The target is a DUF1292 domain-containing protein, possibly just one domain of it.

Target sequence: MSVSIKEAAMRRDEEGSYVGKTVFELEGHKAGYEINFFSKKGKDWDYSLSFADEPGSEELFLELDARLEEDDELFDLLLDAALDAEQA

Starting nanobody, numbered sequentially along the chain: EVQLVESGGGQVETGGSLRLSCQASGSDFSKYNLAWFRQRPGKEREFVATIDRINDLATYGSSVKGRFTISRDNAKSTVYLQMNSLKPEDTAVYYCYAVLDLDFSWGQGTQVTVSS

Predicted complex (target, then binder):
């Protein structure tokens, strides 16, 4: 499955916590997605998934959400895009 | 920047219901992705529910699916969490969360205690 990163960003808040996002598209999905990241120390990450702009398939969205909890390769790809953007 | 204040927590018996509210102040509430998280005693903060800004599509953590409902009222700048069929394991501090780009906020939390 091919992932296309459209935008990524990461910053530190005043308490040193990480707040980031990656906007991406997946092959076979008509809608784009945004994943938002949060971590106090950069080791354990919370995330939330949303459509980036236009609504898409609810079924595909829920499948992607479940996949993100189990597929470390996909999750890390999206997170690394955001982490790499912090230095820009 | 948005500021969030939760309310509606309290003590309730097993099987009961509560509705949490999270009032936002600041600009453009309707553009934020909104969520509820909770922190159970001795545990890390965990996801409960989110409602996306585009279509109000809601997703839920597996332990609350079918029992909790997230909704929002953009006119009142408020997100809600309707909690039904409450169980002792739902006892936690519940936090409201809002994010747009890298502008984000957490509320201070509201305590929910479910007695057996």

Every structure and binding outcome here is a computed prediction, not an experimental measurement.

Q: The first candidate makes two replacements in the binder's CDR3, Y97M and D101N. Y97 has no lasting target contact, while D101 forms a salt bridge with target K21 and lies near the like-charged E7. What happens?

A: Predicted binding is essentially unchanged, so the starting design remains the parent, the design on which the next candidate is built. M97 grazes target S48, and N101 hydrogen-bonds to K21 and, through its backbone, to N36. A neutral polar residue seems able to stand in for the charge at 101.

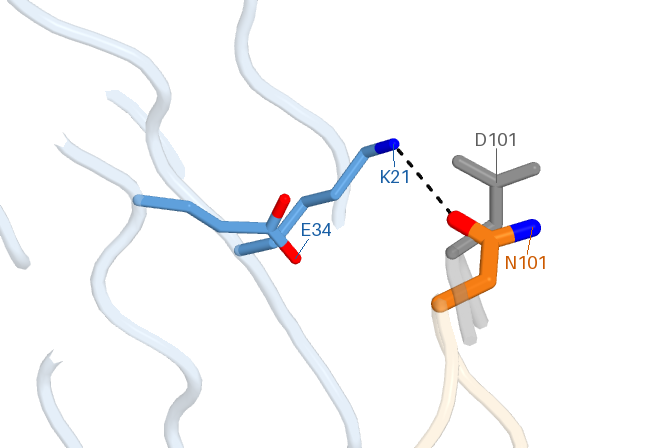
D101N near target K21 and E34, with the old side chain gray, the new one orange and target residues blue. Each close-up shows one of several predicted models, with close polar atoms joined by dashes; some don't hold up in repeat predictions, and the text doesn't count them.

Q: Binder N33, in CDR1, hydrogen-bonds to target S50, and D52, in CDR2, brushes S50 and F51. What follows from N33R and D52E, together with D101G at the K21 salt bridge?

A: Predicted binding is reduced, and the candidate is dropped. It cannot be placed reliably on the target, so there are no contacts to read. Longer side chains may crowd the strand around S50, or glycine may loosen CDR3.

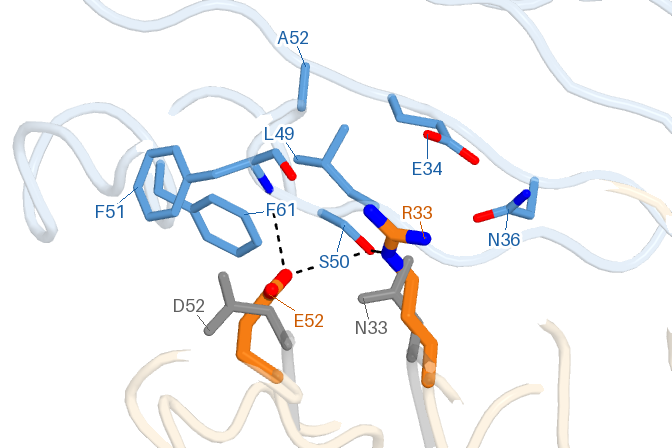
N33R and D52E, with target residues including S50, F51 and F61.

Q: In CDR2, binder I54 lies against target F51 and the loop residues D53, E54 and P55. In CDR3, F104 rests on target V19 and F38. How does I54S with F104M fare?

A: The pair is computed to be about neutral and is not kept. S54 only skims F51, D53 and P55, while M104 retains V19 and F38. This suggests that close packing at 54 is dispensable and that 104 need not be aromatic.

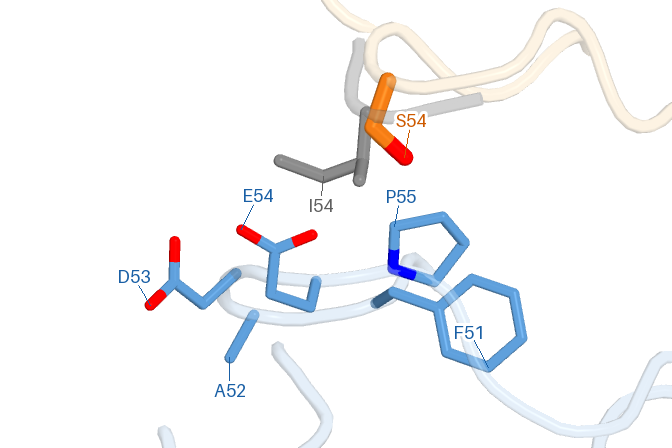
I54S beside target F51 and the loop from A52 to P55.

Q: Binder D56 sits in CDR2 with no persistent target contact. What does D56S do?

A: Predicted binding stays about level, and the parent stands. S56 makes no lasting contact either, so removing this charge probably changes little that the target encounters.

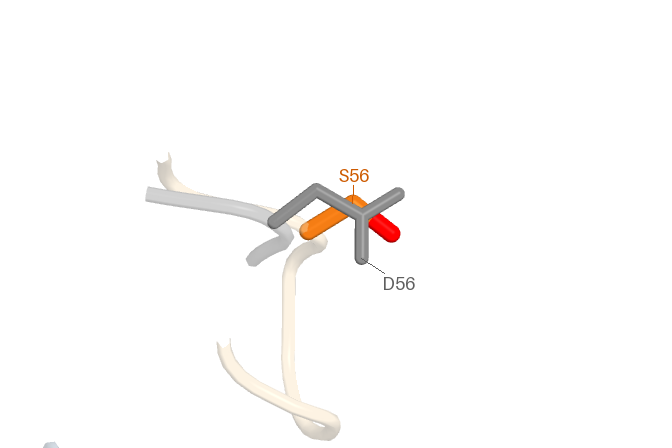
D56S, with no target residue near enough to be drawn.

Q: N33R again replaces the binder residue that hydrogen-bonds to target S50, now alongside D52Y at the light contact with S50 and F51. What is the result?

A: The combination is expected to hurt and is set aside. No dependable pose emerges. Both candidates with N33R have lost ground, but both also enlarge residue 52, so crowding could come from either position.

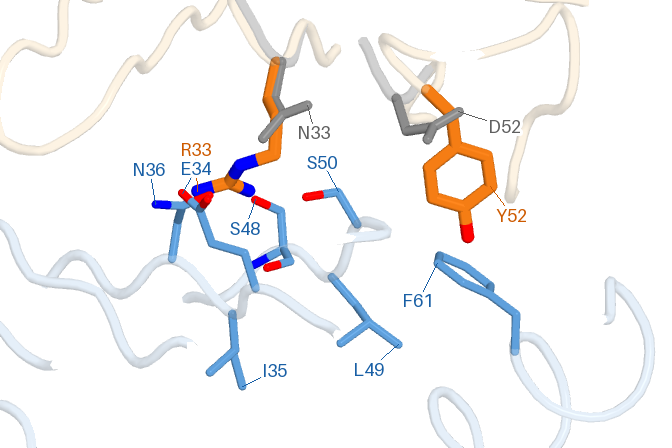
D52Y and N33R laid onto the parent's pose, near target residues including S48, S50 and F61.

Q: What about D52T alone, where the binder's aspartate just reaches target S50 and F51?

A: Predicted binding is improved, and this candidate becomes the parent. T52 settles against S50 and the helix residue F61, although binder I54 loses touch with target E54. Threonine is small, uncharged and carries a methyl group, which probably suits an aromatic neighbor better than a carboxylate does.

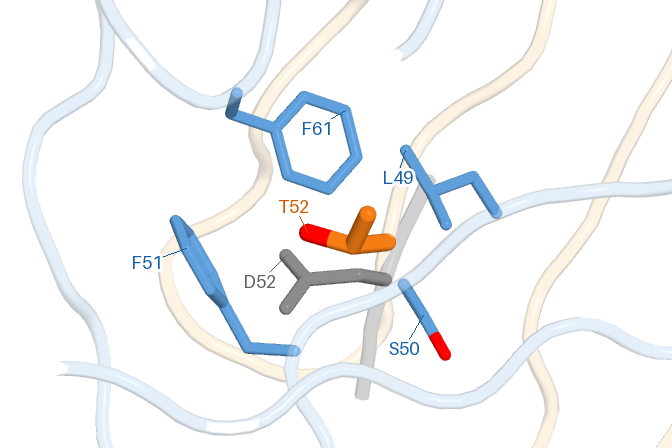
D52T with target L49, S50, F51 and F61.

Q: Further along CDR2, binder L57 contacts target F51, E58 and F61, and T59 meets the helix at F61, L62 and D65. How do L57I and T59L affect the design?

A: Together they are computed to be favorable, and both are carried forward. I57 keeps the same partners, while L59 lies against L62 and D65. Nearby, binder N33 shifts its hydrogen bond from target S50 to S48, T52 leaves S50, and R53 gains a hydrogen bond to the backbone of target F51. A more hydrophobic face toward the helix may seat the loop better, though neither replacement can be credited alone.

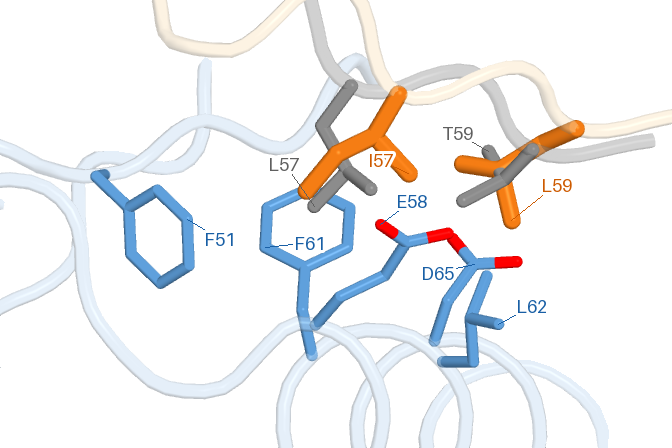
L57I and T59L with target F51, E58, F61, L62 and D65.

Q: Binder R53, in CDR2, forms a salt bridge with target E34 and hydrogen-bonds to the backbone of F51 and A52. Binder F104 covers target V19, N36, F37 and F38. What comes of R53Y with F104D?

A: Predicted binding is greatly reduced, and the parent is retained. The candidate has no trustworthy placement. Tyrosine cannot form the salt bridge, and aspartate would put a charge on a largely hydrophobic patch, so either could be responsible.

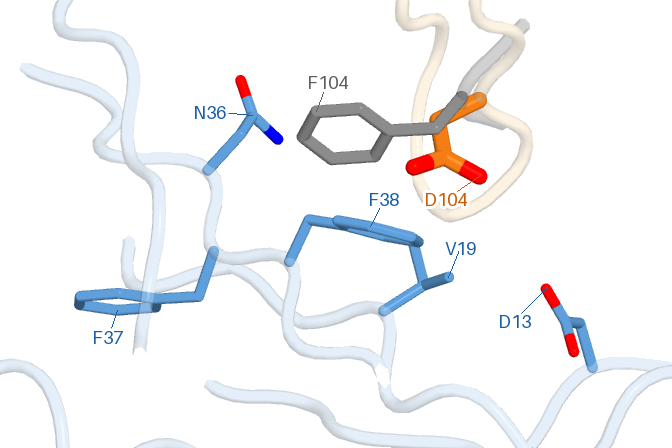
F104D with target D13, V19, N36, F37 and F38.

Q: Binder T52 touches target F61, R53 holds E34 and the nearby backbone, and D103, in CDR3, pairs with target R11. What if they change to T52G, R53E and D103Q?

A: This set is computed to be strongly unfavorable and is discarded. G52 and E53 make no sustained contact, Q103 only brushes R11, and binder N33 loses its bond to target S48. A negative charge facing E34 is a plausible cause, but all three replacements give up an interaction.

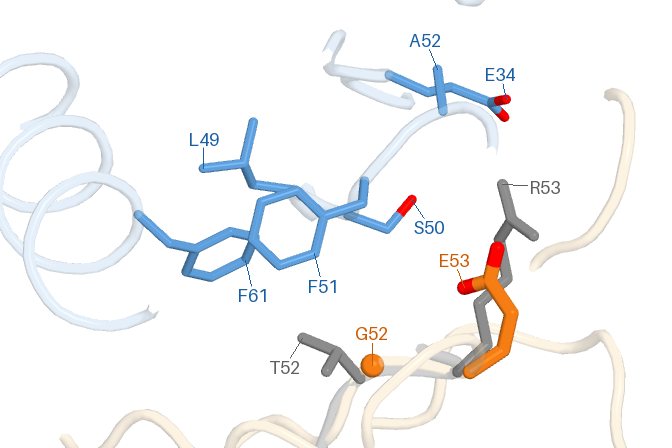
R53E and T52G, with target residues including E34, F51, A52 and F61.

Q: Binder N55, in CDR2, rests against P55 in the target's loop. How does N55D compare?

A: Predicted binding is about the same, so the replacement is not adopted. The binder's D55 still meets the proline. Aspartate and asparagine have similar shapes, and this contact apparently cares little about the charge.

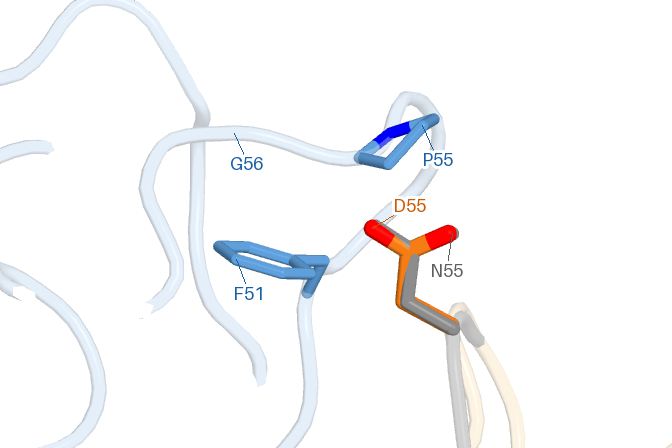
N55D near target F51, P55 and G56.

Q: What does R53Y do by itself, replacing the binder arginine that engages target E34 and the backbone of F51 and A52?

A: It is expected to hurt severely and is rejected. Again no reliable pose is found, so this replacement is enough to account for the earlier loss with F104D, whose own effect stays unknown. Arginine's reach, positive charge and hydrogen-bond donors probably let it tie the acid and the backbone together in a way tyrosine cannot.

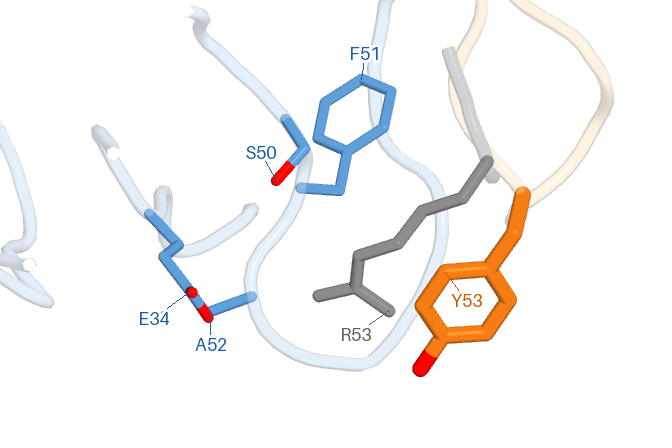
R53Y with target E34, S50, F51 and A52.

Q: Binder N55 contacts target P55, Y97 now lightly meets Y47 and S48, and F104 spans V19 and N36 through F38. Where do N55L, Y97H and F104L lead?

A: The three are expected to help, and all pass into the new parent. Binder L55 reaches target F51 as well as P55, H97 lies against F38, and L104 keeps V19 and F38. Added contact with the two target phenylalanines is a likely reason, though the share of each replacement is unknown.

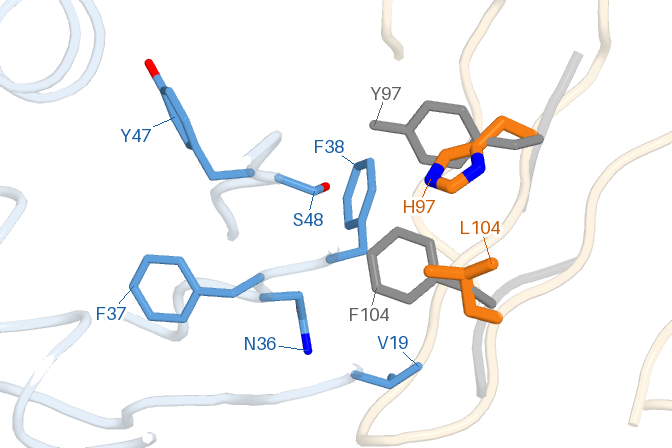
F104L and Y97H, with target residues including V19, F38, Y47 and S48.

Q: Binder R53 keeps its bonds to target E34, F51 and A52 and also touches S50. I54 lies on target F51, D53 and P55, and L59 on L62 and D65. What is the effect of R53L, I54M and L59M?

A: Predicted binding falls sharply, and none of them is kept. The complex cannot be modelled with confidence. Leucine offers none of arginine's polar side-chain interactions, which fits the other losses at 53, but the methionines cannot be judged separately.

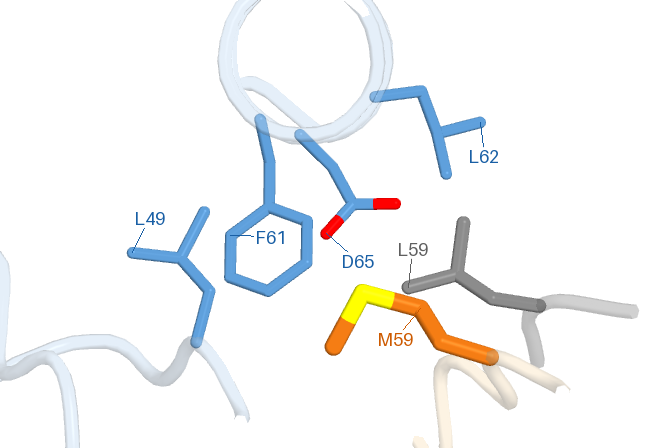
L59M with target L49, F61, L62 and D65.

Q: Binder N33 hydrogen-bonds to target S48 and the backbone of L49, and H97 contacts F38. How does a candidate with N33D and H97Y perform?

A: The pair is computed to be highly unfavorable, leaving the parent in place. D33 merely grazes target S50, and although Y97 touches and hydrogen-bonds to S48, binder R53 loses its salt bridge to E34. Earlier parents carried Y97, so suspicion falls more on N33D, without proof. Aspartate lacks the amide that lets asparagine donate hydrogen bonds.

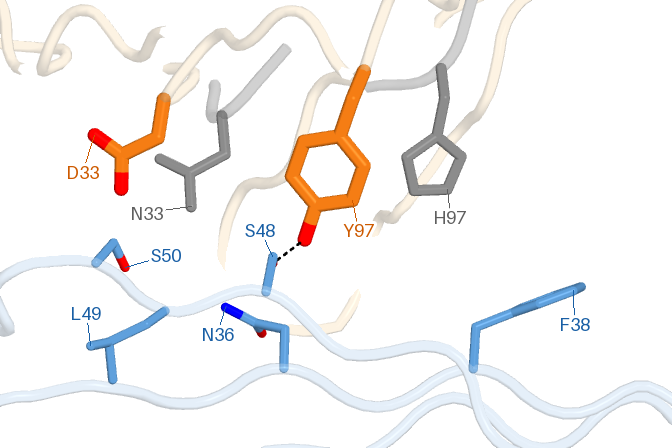
N33D and H97Y with target N36, F38, S48, L49 and S50.

Q: Binder D101 lies against target K21 and forms a salt bridge with it, sits near the like-charged E34, and hydrogen-bonds through its backbone to N36. What does D101P bring?

A: Predicted binding is much reduced, and D101 stays. P101 touches only E34, and neighboring binder L102 comes away from target R11 and V19. Since asparagine was tolerated here in an earlier pair, lost charge is probably not the whole explanation. Proline has no backbone NH to donate, cannot hydrogen-bond to K21 and may bend CDR3 out of position.

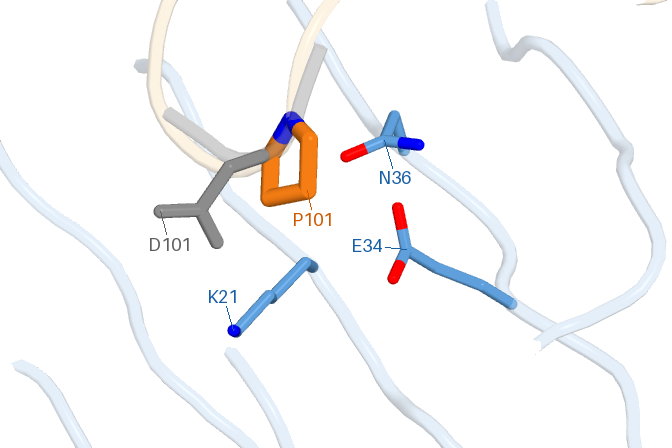
D101P with target K21, E34 and N36.

Q: Binder V99, in CDR3, rests on target N36. What happens with V99I?

A: The replacement is expected to help and is kept. I99 retains N36 and also reaches F38. Isoleucine preserves valine's branching while adding a carbon, which likely fills a small gap beside the aromatic ring.

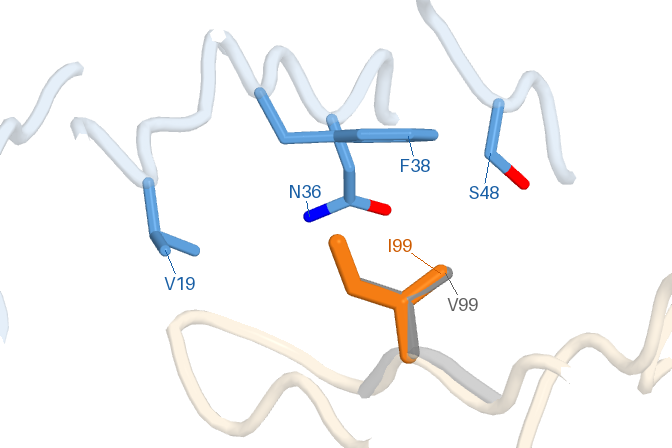
V99I with target V19, N36, F38 and S48.

This last candidate is the best overall, carrying D52T, N55L, L57I, T59L, Y97H, V99I and F104L. Its predicted binding is far better than that of the starting design, and its interface is modelled with confidence.

Final sequence: EVQLVESGGGQVETGGSLRLSCQASGSDFSKYNLAWFRQRPGKEREFVATITRILDIALYGSSVKGRFTISRDNAKSTVYLQMNSLKPEDTAVYYCHAILDLDLSWGQGTQVTVSS

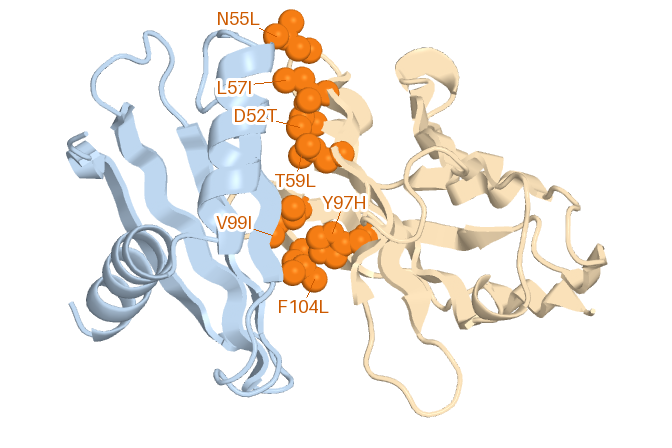
The whole final complex, with the target pale blue, the binder pale orange and side chains that differ from the start as orange spheres.

The predictions favor a polar core flanked by hydrophobic contacts. Binder position 53 does best as arginine, linking target E34 to the backbone of F51 and A52. Asparagine at 33 bonds to target S48 and L49, and every candidate that replaces it fares worse, though always with other changes. Position 101 suits aspartate, or apparently asparagine, able to engage target K21 while its backbone bonds to N36.

On one flank, the predictions favor a small, uncharged threonine at binder 52 against target F61, and aliphatic residues at 55, 57 and 59 along target F51, P55 and the helix. On the other, target F38 is surrounded by binder H97, I99, L104 and the framework residues F37 and W106, while binder L102 covers target A9, R11, V19 and G20. Binder positions 54 and 56 appear more forgiving.

The clearest things to avoid, by these predictions, are losing the arginine at 53 and putting proline at 101. Charged residues at 33 and larger side chains at 52 also look unfavorable, though that evidence comes only from combined replacements.